Engineer: The target is a MerR family transcriptional regulator from Bacteroidota: MNTNDLVPVTVLCMHYKIEMSFFYSLEEVGLINLESIEETKFIPSESIGEIEKIIRLQQDLNLNLEAIDVVFNLLNKVSVLQDELQSARNRLQIYERNEYI

The starting nanobody, numbered sequentially, is: DVQLQESGGGSVQAGGSLTLSCTASGLLLSLSIMGWYRQAPGKERELIATISSLRNIKYKDSVQGRFIITRDNTGDNTKSTVTLQMNRLKPEDTAVYYCNTRYALSGEETWGQGTRVTVSS

Computed backbone of the complex, before any changes:
């Protein structure tokens, strides 16, 4: 298995029903470099996970990339806070079992 | 805000190798470009290599083929570690190396404290 596997961006465009302009926007801001092989654009397979997160947010929310940046930040913050809350609840539950303190 | 932790500097003889590491903690690192800059005494800080969250890599021409930058994103994209493997070091590579993180859309940057690298003849 090649560690340098490439995926045609046209496959992603067809699967997620998105336009090539999405990938050009990511390239313009420096996040990706679109590889051209025989006039077909490719991205590394190792980047697909992060790209799919961005695509999902853009499609589901109908937002431009700047708005997606804000939404993704807030979702990560919620996730971190939820983990911290669960940790705090676990510690509190131990304390409540020792109710005479 | 982004917090940066750098490591890996030191002294080495010409022809040797060193590895620099930088771990960023913060939100939205999935839309960030991280990299290394260096500054020799009396010179301006210069870009050495960058790597985006989507692993788009760029090198300064003088280090191309000698330096290798890699990036590992973890923690639901709240942590990223960037590694700069520096091979076949030359005395002119002597400098303080700074880790940098830039959000691609806003342009907001965070800089590390700097890590000294000394290459002896």
């Amino acid at each position: 298995m090649n560690t340098n596997d490439l995926v045609p961006v046209t496959v992603l465009c067809m699967h997620y029903k998105i336009e090539m302009s999405f990938f050009y926007s990511l390239e313009e801001v420096g996040l990706i470099n679109l590889e051209s092989i025989e006039e077909t654009k490719f991205i590394p397979s190792e980047s697909i996970g992060e790209i799919e997160k961005i695509i999902r947010l853009q499609q589901d929310l109908n937002l431009n990339l700047e708005a997606i940046d804000v939404v993704f930040n807030l979702l990560n913050k919620v996730s971190v806070l939820q983990d911290e809350l669960q940790s705090a609840r676990n510690r509190l539950q131990i304390y409540e079992r020792n109710e005479y303190i | 805000d982004v917090q940066l932790q750098e490591s890996g500097g030191g002294s080495v003889q010409a022809g040797g190798s060193l590895t620099l590491s930088c771990t960023a903690s913060g939100l939205l690192l999935s839309l960030s470009i991280m990299g290394w800059y260096r500054q020799a005494p009396g010179k301006e800080r210069e870009l050495i290599a960058t790597i985006s969250s989507l692993r788009n890599i760029k090198y300064k021409d003088s280090v191309q083929g000698r330096f290798i930058i890699t990036r590992d994103n973890t923690g639901d994209n709240t942590k990223s570690t960037v590694t700069l493997q520096m091979n076949r070091l030359k005395p002119e590579d002597t400098a303080v190396y700074y880790c940098n993180t830039r959000y691609a859309l806003s342009g907001e940057e965070t800089w590390g404290q700097g890590t000294r690298v000394t290459v002896s003849s």

Analyst: Every complex here is a computed model, and every binding outcome is a prediction rather than a measurement.

Engineer: What does S30->D + L31->Q do in the binder's CDR1?

Analyst: Predicted binding is weaker, and the variant has no reliable placement. Binder L31 lies against target I54 and D69, while S30 grazes target E50. Losing a hydrophobic contact or putting two acids together could each be responsible.

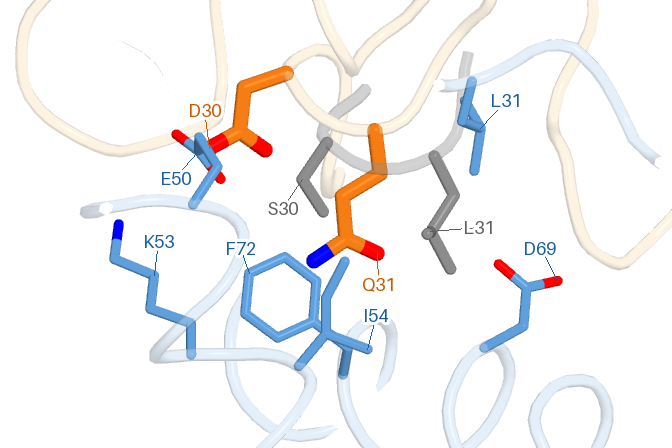
S30->D + L31->Q overlaid on the earlier pose near target E50, I54 and D69, with old side chains gray, new ones orange and target residues blue. The close-ups each come from a single predicted structure, whose polar contacts are dashed; some don't hold up in repeat predictions, and the text doesn't count them.

Engineer: And S52->G, in CDR2?

Analyst: It weakens predicted binding and leaves the pose uncertain. The serine touches target L31 and hydrogen-bonds to its backbone. Glycine has no side chain for either job, which probably removes an anchor.

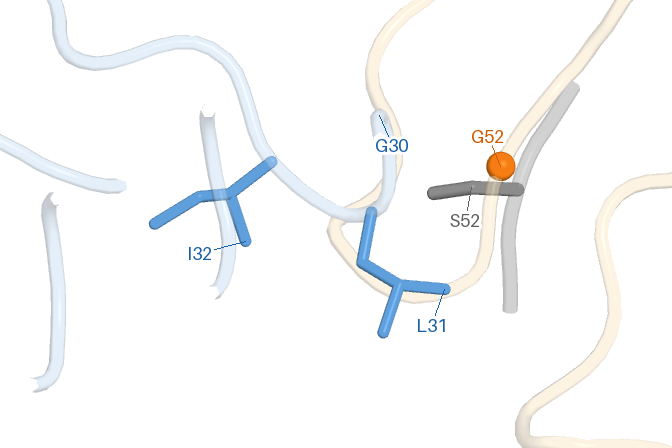
S52->G overlaid on the earlier pose beside target G30, L31 and I32.

Engineer: What about S52->H + N56->E?

Analyst: Predicted binding is weaker, with no dependable pose. Both original CDR2 residues hydrogen-bond to the target's backbone, S52 at L31 and N56 at G30 and I32. Histidine may be too bulky, and glutamate cannot donate such bonds, but their effects are not separated.

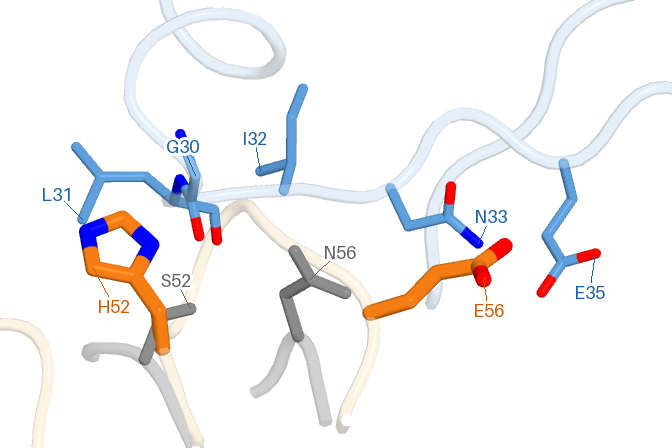
S52->H + N56->E overlaid on the earlier pose along target G30 to N33.

Engineer: How does L54->I + R55->N fare in that loop?

Analyst: It gives weaker predicted binding and no trustworthy pose. Binder L54 nestles among target L31, I32, E50 and I51, and R55 rests against target E46. Isoleucine's different branching or the lost positive charge might matter.

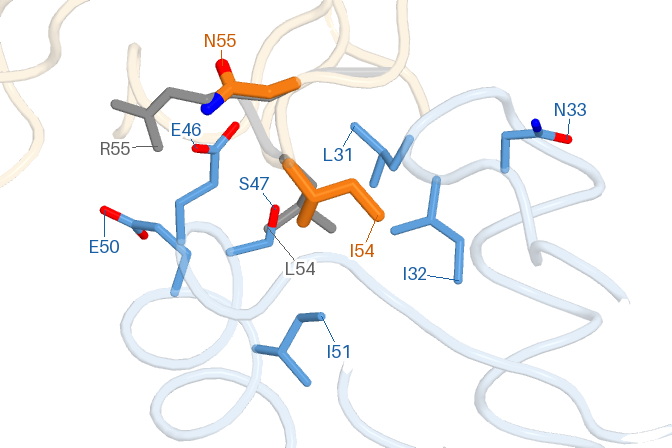
L54->I + R55->N overlaid on the earlier pose near target L31, I32, E46 and I51.

Engineer: Suppose the only mutation is N56->Y.

Analyst: Binding is predicted to be weaker. Tyrosine gives up the amide that bonds to the backbone of target G30 and I32, and the model is too uncertain to show what the ring offers in return.

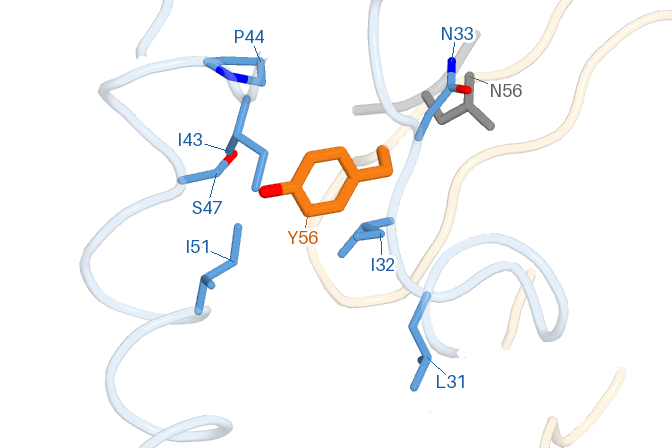
N56->Y near target I32, N33, I43 and P44.

Engineer: What happens with L28->Y + L54->A?

Analyst: The variant has weaker predicted binding and no settled pose. Binder L28 originally meets target D69 and F72. Tyrosine adds bulk there, while alanine removes most of the side chain facing target L31, I32 and I51. Either could hurt.

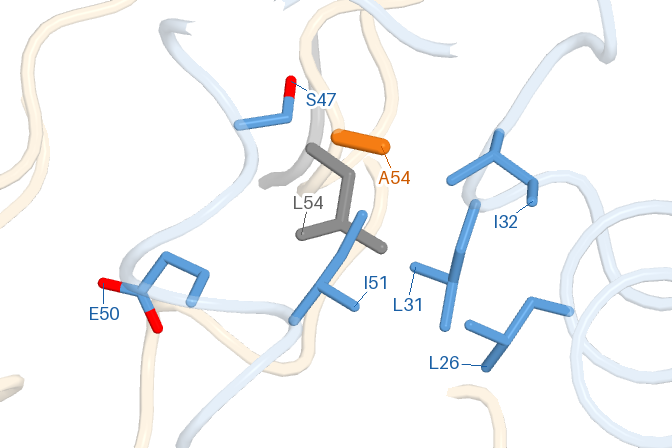
L54->A overlaid on the earlier pose near target L31, I32 and I51.

Engineer: And R55->N + L105->R?

Analyst: Predicted binding weakens, and the placement is unreliable. L105, in CDR3, covers target V29, L65 and D69. A charge may suit that partly hydrophobic patch poorly despite the aspartate, though binder R55 beside target E46 is lost too.

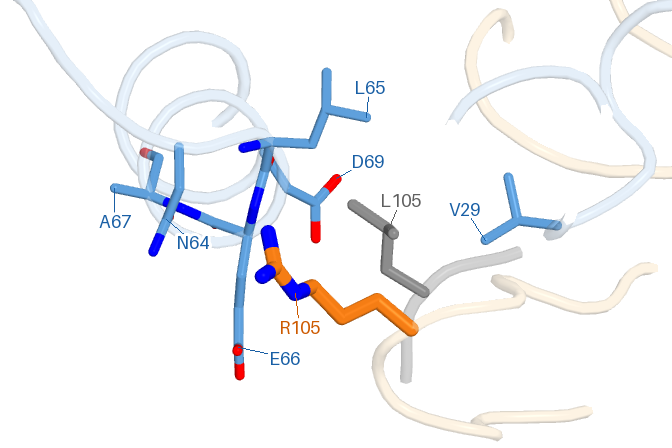
L105->R overlaid on the earlier pose near target V29, L65 and D69.

Engineer: What of L27->N + R102->H, in CDR1 and CDR3?

Analyst: Predicted binding is about the same. Asparagine keeps the leucine's contact with target N76, and histidine loses only the arginine's faint touch on target V29. Neither original side chain seems essential in this pose, and the starting design remains the incumbent.

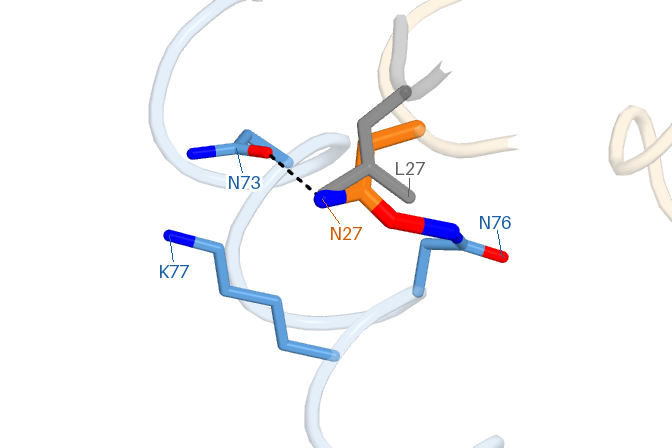
L27->N beside target N73, N76 and K77.

Engineer: How about L29->Y + N56->F?

Analyst: Predicted binding is stronger, and this becomes the incumbent. Binder position 29 has no lasting contact before or after. F56 trades the asparagine's hydrogen bonds for a broad contact with target L31, I32, N33, I43, P44, S47 and I51. The pose shifts, and binder R102 bonds to the backbone of target V29.

The ring plausibly suits this largely hydrophobic surface. Tyrosine's poorer showing there could reflect its hydroxyl, or the absence of the accompanying mutation.

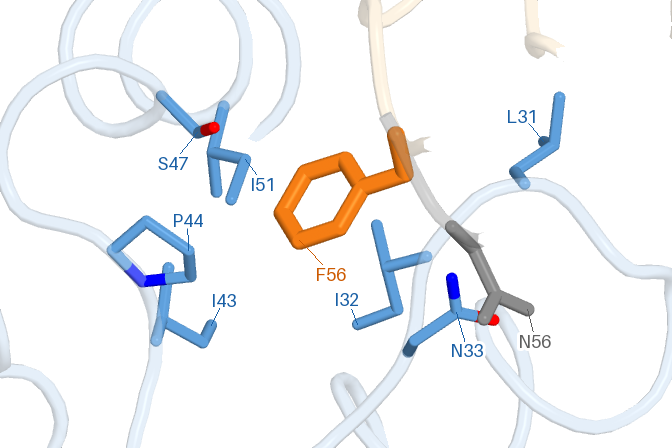
N56->F among target L31, I32, N33, I43, P44, S47 and I51.

Engineer: On that incumbent, what does L28->T do?

Analyst: It leaves predicted binding essentially unchanged and is not kept. Binder L28 has no persistent contact in the shifted pose. Threonine shows a hydrogen bond to target N73, but through its backbone, which any residue could supply.

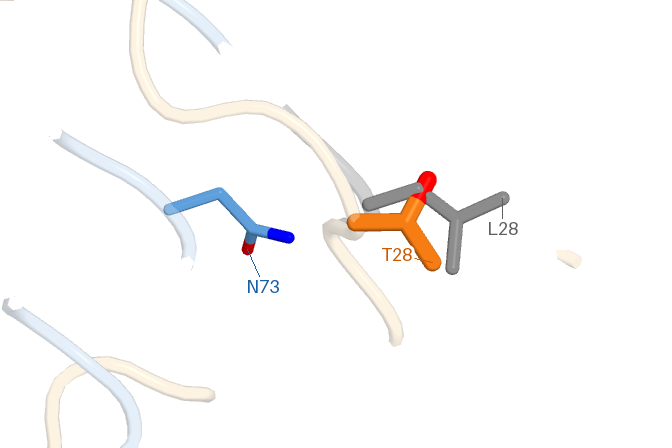
L28->T beside target N73.

Engineer: And L31->P + L105->F?

Analyst: The pair weakens predicted binding. Proline keeps target L31 and F72 but loses D69. F105 reaches target L26 and I54 while losing E66, and binder A104 leaves target V29. Proline may constrain CDR1 or the ring may crowd CDR3; the contacts do not settle it.

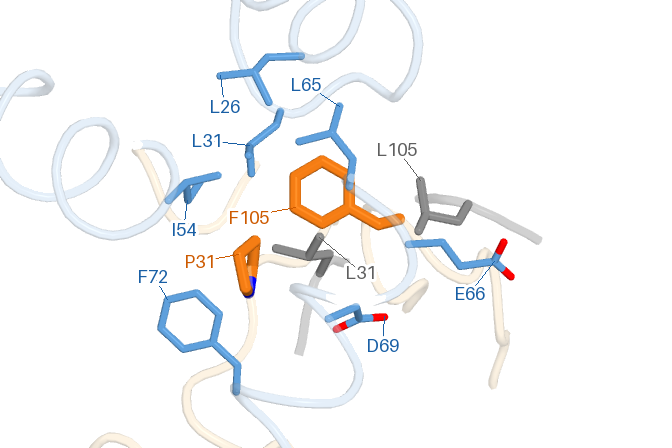
L31->P + L105->F near target L26, L31, I54, L65 and F72.

Engineer: What about S52->F?

Analyst: Predicted binding is far weaker, with no credible pose. The ring cannot reproduce serine's hydrogen bond to the backbone of target L31, and probably does not fit the space.

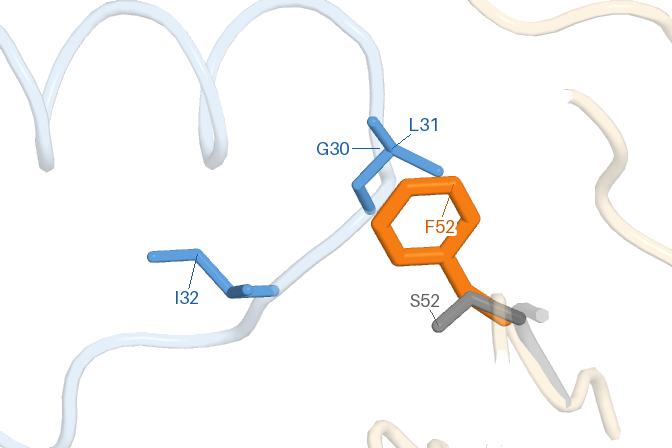
S52->F overlaid on the earlier pose beside target G30, L31 and I32.

Engineer: How does S30->K + S52->A compare?

Analyst: It makes predicted binding much weaker and the pose uncertain. Binder S30 only brushes target F72 and N76, whereas alanine removes the bonding hydroxyl of S52. That loss fits the other results at 52, although the lysine may contribute.

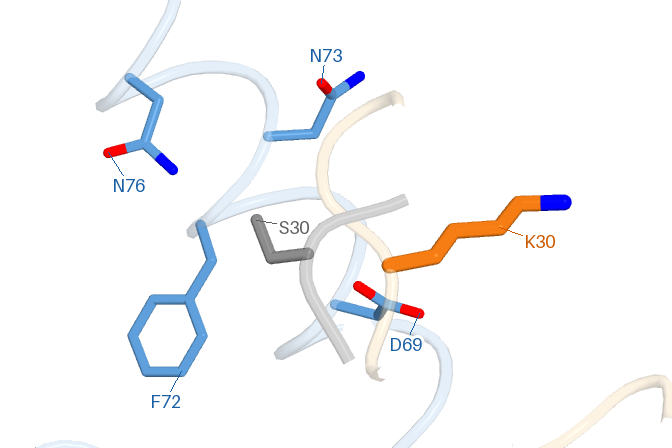
S30->K overlaid on the earlier pose near target D69, F72, N73 and N76.

Engineer: And L31->V + I33->M, both in CDR1?

Analyst: Far weaker binding is predicted, without a reliable placement. Binder L31 spans target L31, D69 and F72, and I33 sits against target G30. Both replacements are hydrophobic, so shape may be the issue: valine is shorter and methionine longer and more flexible.

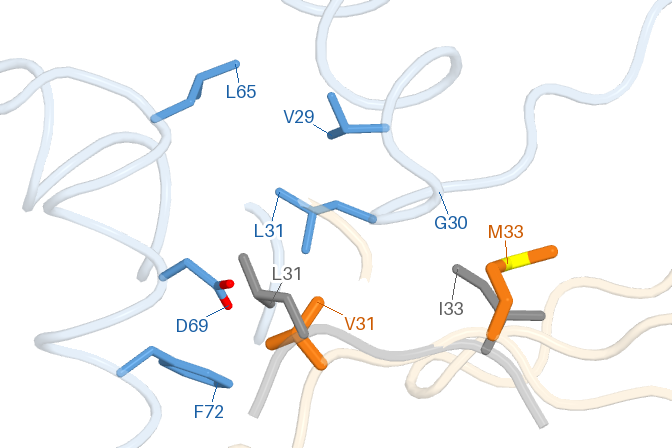
L31->V + I33->M near target G30, L31, D69 and F72.

Engineer: What does L28->M change?

Analyst: Predicted binding holds about level, so the incumbent stays. Methionine just skims target N73, where leucine has no lasting contact. This side chain seems to contribute little.

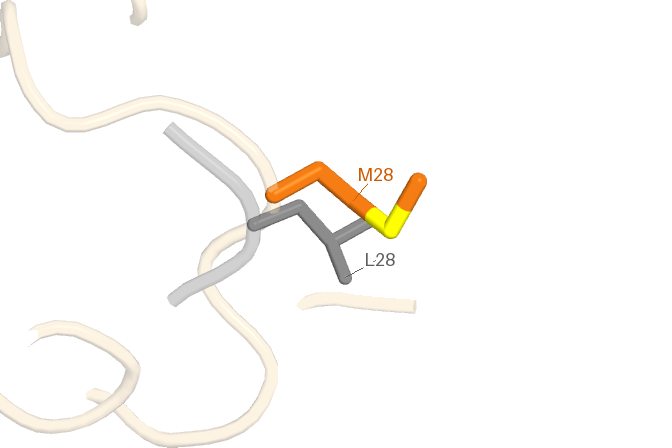
L28->M, with no target residue close enough to be drawn.

Engineer: What about L31->F?

Analyst: It strengthens predicted binding and becomes the incumbent. Phenylalanine keeps target L31, D69 and F72, adds I54 and I68, and bonds through its own backbone to D69. As the only mutation, it earns the credit, probably by filling a hydrophobic pocket more completely than leucine.

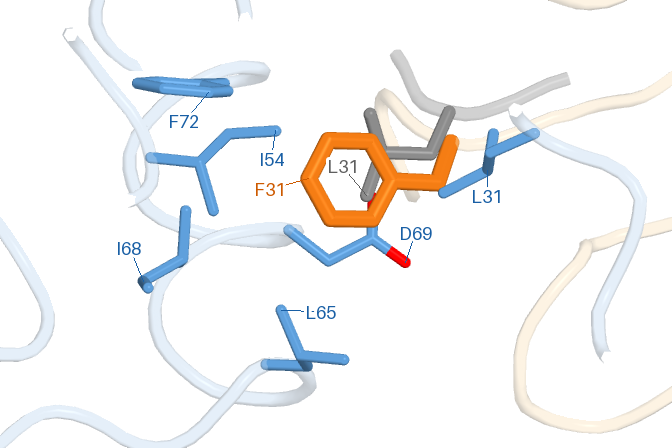
L31->F among target L31, I54, I68, D69 and F72.

Engineer: Then S52->G + L105->V?

Analyst: Predicted binding is far weaker. Glycine loses the serine's bond and contact with target L31. Valine retains target L65 and E66 but no longer reaches V29 or D69. Glycine already hurts alone, so valine's share is unclear.

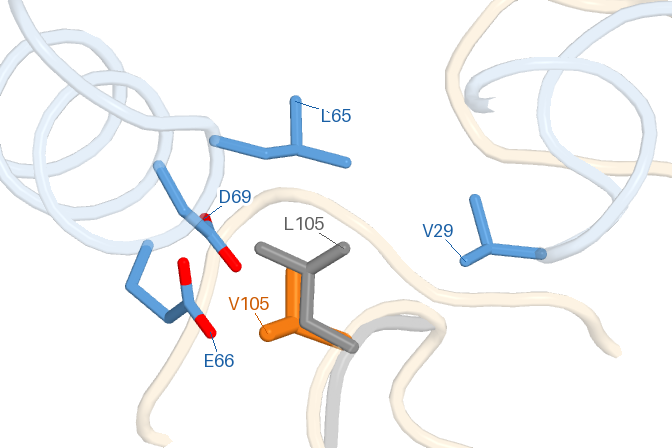
L105->V near target V29, L65, E66 and D69.

Engineer: How does L28->Q + Y29->D fare?

Analyst: Predicted binding is stronger, making this the incumbent. Binder Y29, which by now lies against target D69 and V70, gives way to an aspartate that forms a salt bridge with target K77. Q28 loses the leucine's backbone bond to target N73 and makes no lasting contact. The charge pairing is the likelier cause, though it is not isolated.

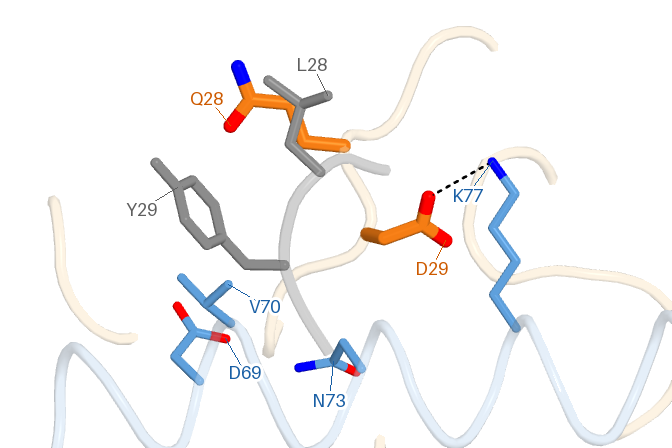
L28->Q + Y29->D near target D69, V70, N73 and K77.

Engineer: And F31->L + F56->N?

Analyst: Restoring those starting residues makes predicted binding far weaker. Leucine loses target I68 and N73 and the backbone bond to D69, though it gains I54 and L65. Asparagine bonds to the backbone of target G30 but loses P44 and S47. The pose shifts and binder D29 parts from target K77, suggesting that one or both rings position that salt bridge.

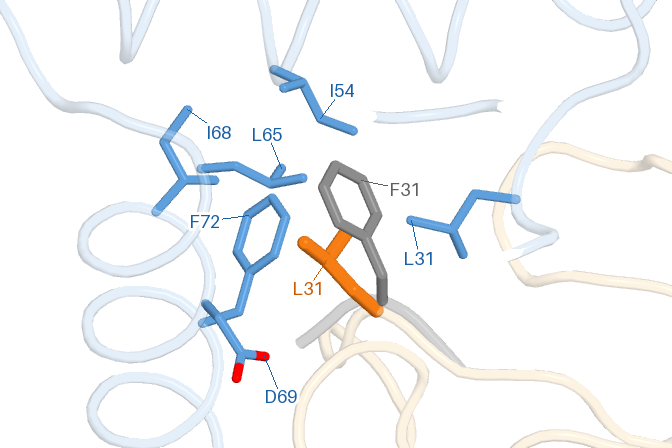
F31->L near target L31, I54, I68 and F72, with the old binder laid onto the new pose.

Engineer: Which design is best overall?

Analyst: The incumbent, carrying L28->Q + L29->D + L31->F + N56->F relative to the start. Its predicted binding is far stronger than the starting design's, and its interface is modeled with confidence.

Its sequence is: DVQLQESGGGSVQAGGSLTLSCTASGLQDSFSIMGWYRQAPGKERELIATISSLRFIKYKDSVQGRFIITRDNTGDNTKSTVTLQMNRLKPEDTAVYYCNTRYALSGEETWGQGTRVTVSS

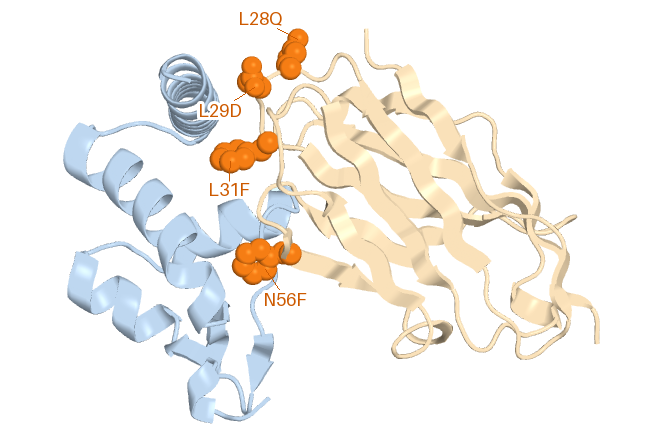
The final complex, with the target pale blue, the binder pale orange and side chains that differ from the start as orange spheres.

Engineer: What does this target want from a binder?

Analyst: The predictions favor hydrophobic cover around target L31, held by a few polar anchors. They favor phenylalanine at binder 31, against target L31, I68 and F72, and at binder 56, over target I32 and P44. Binder 52 needs its small serine to bond to the backbone of target L31, and an aspartate at binder 29 can pair with target K77.

Binder I33 against target G30, L54 against target L31 and F72, and L105 against target V29 and L65 are best retained, although they change only in paired mutations. Binder 28 tolerates varied side chains in the later poses. The predictions argue against replacing S52, against tyrosine alone at 56, and, less conclusively, against small or polar residues at 31.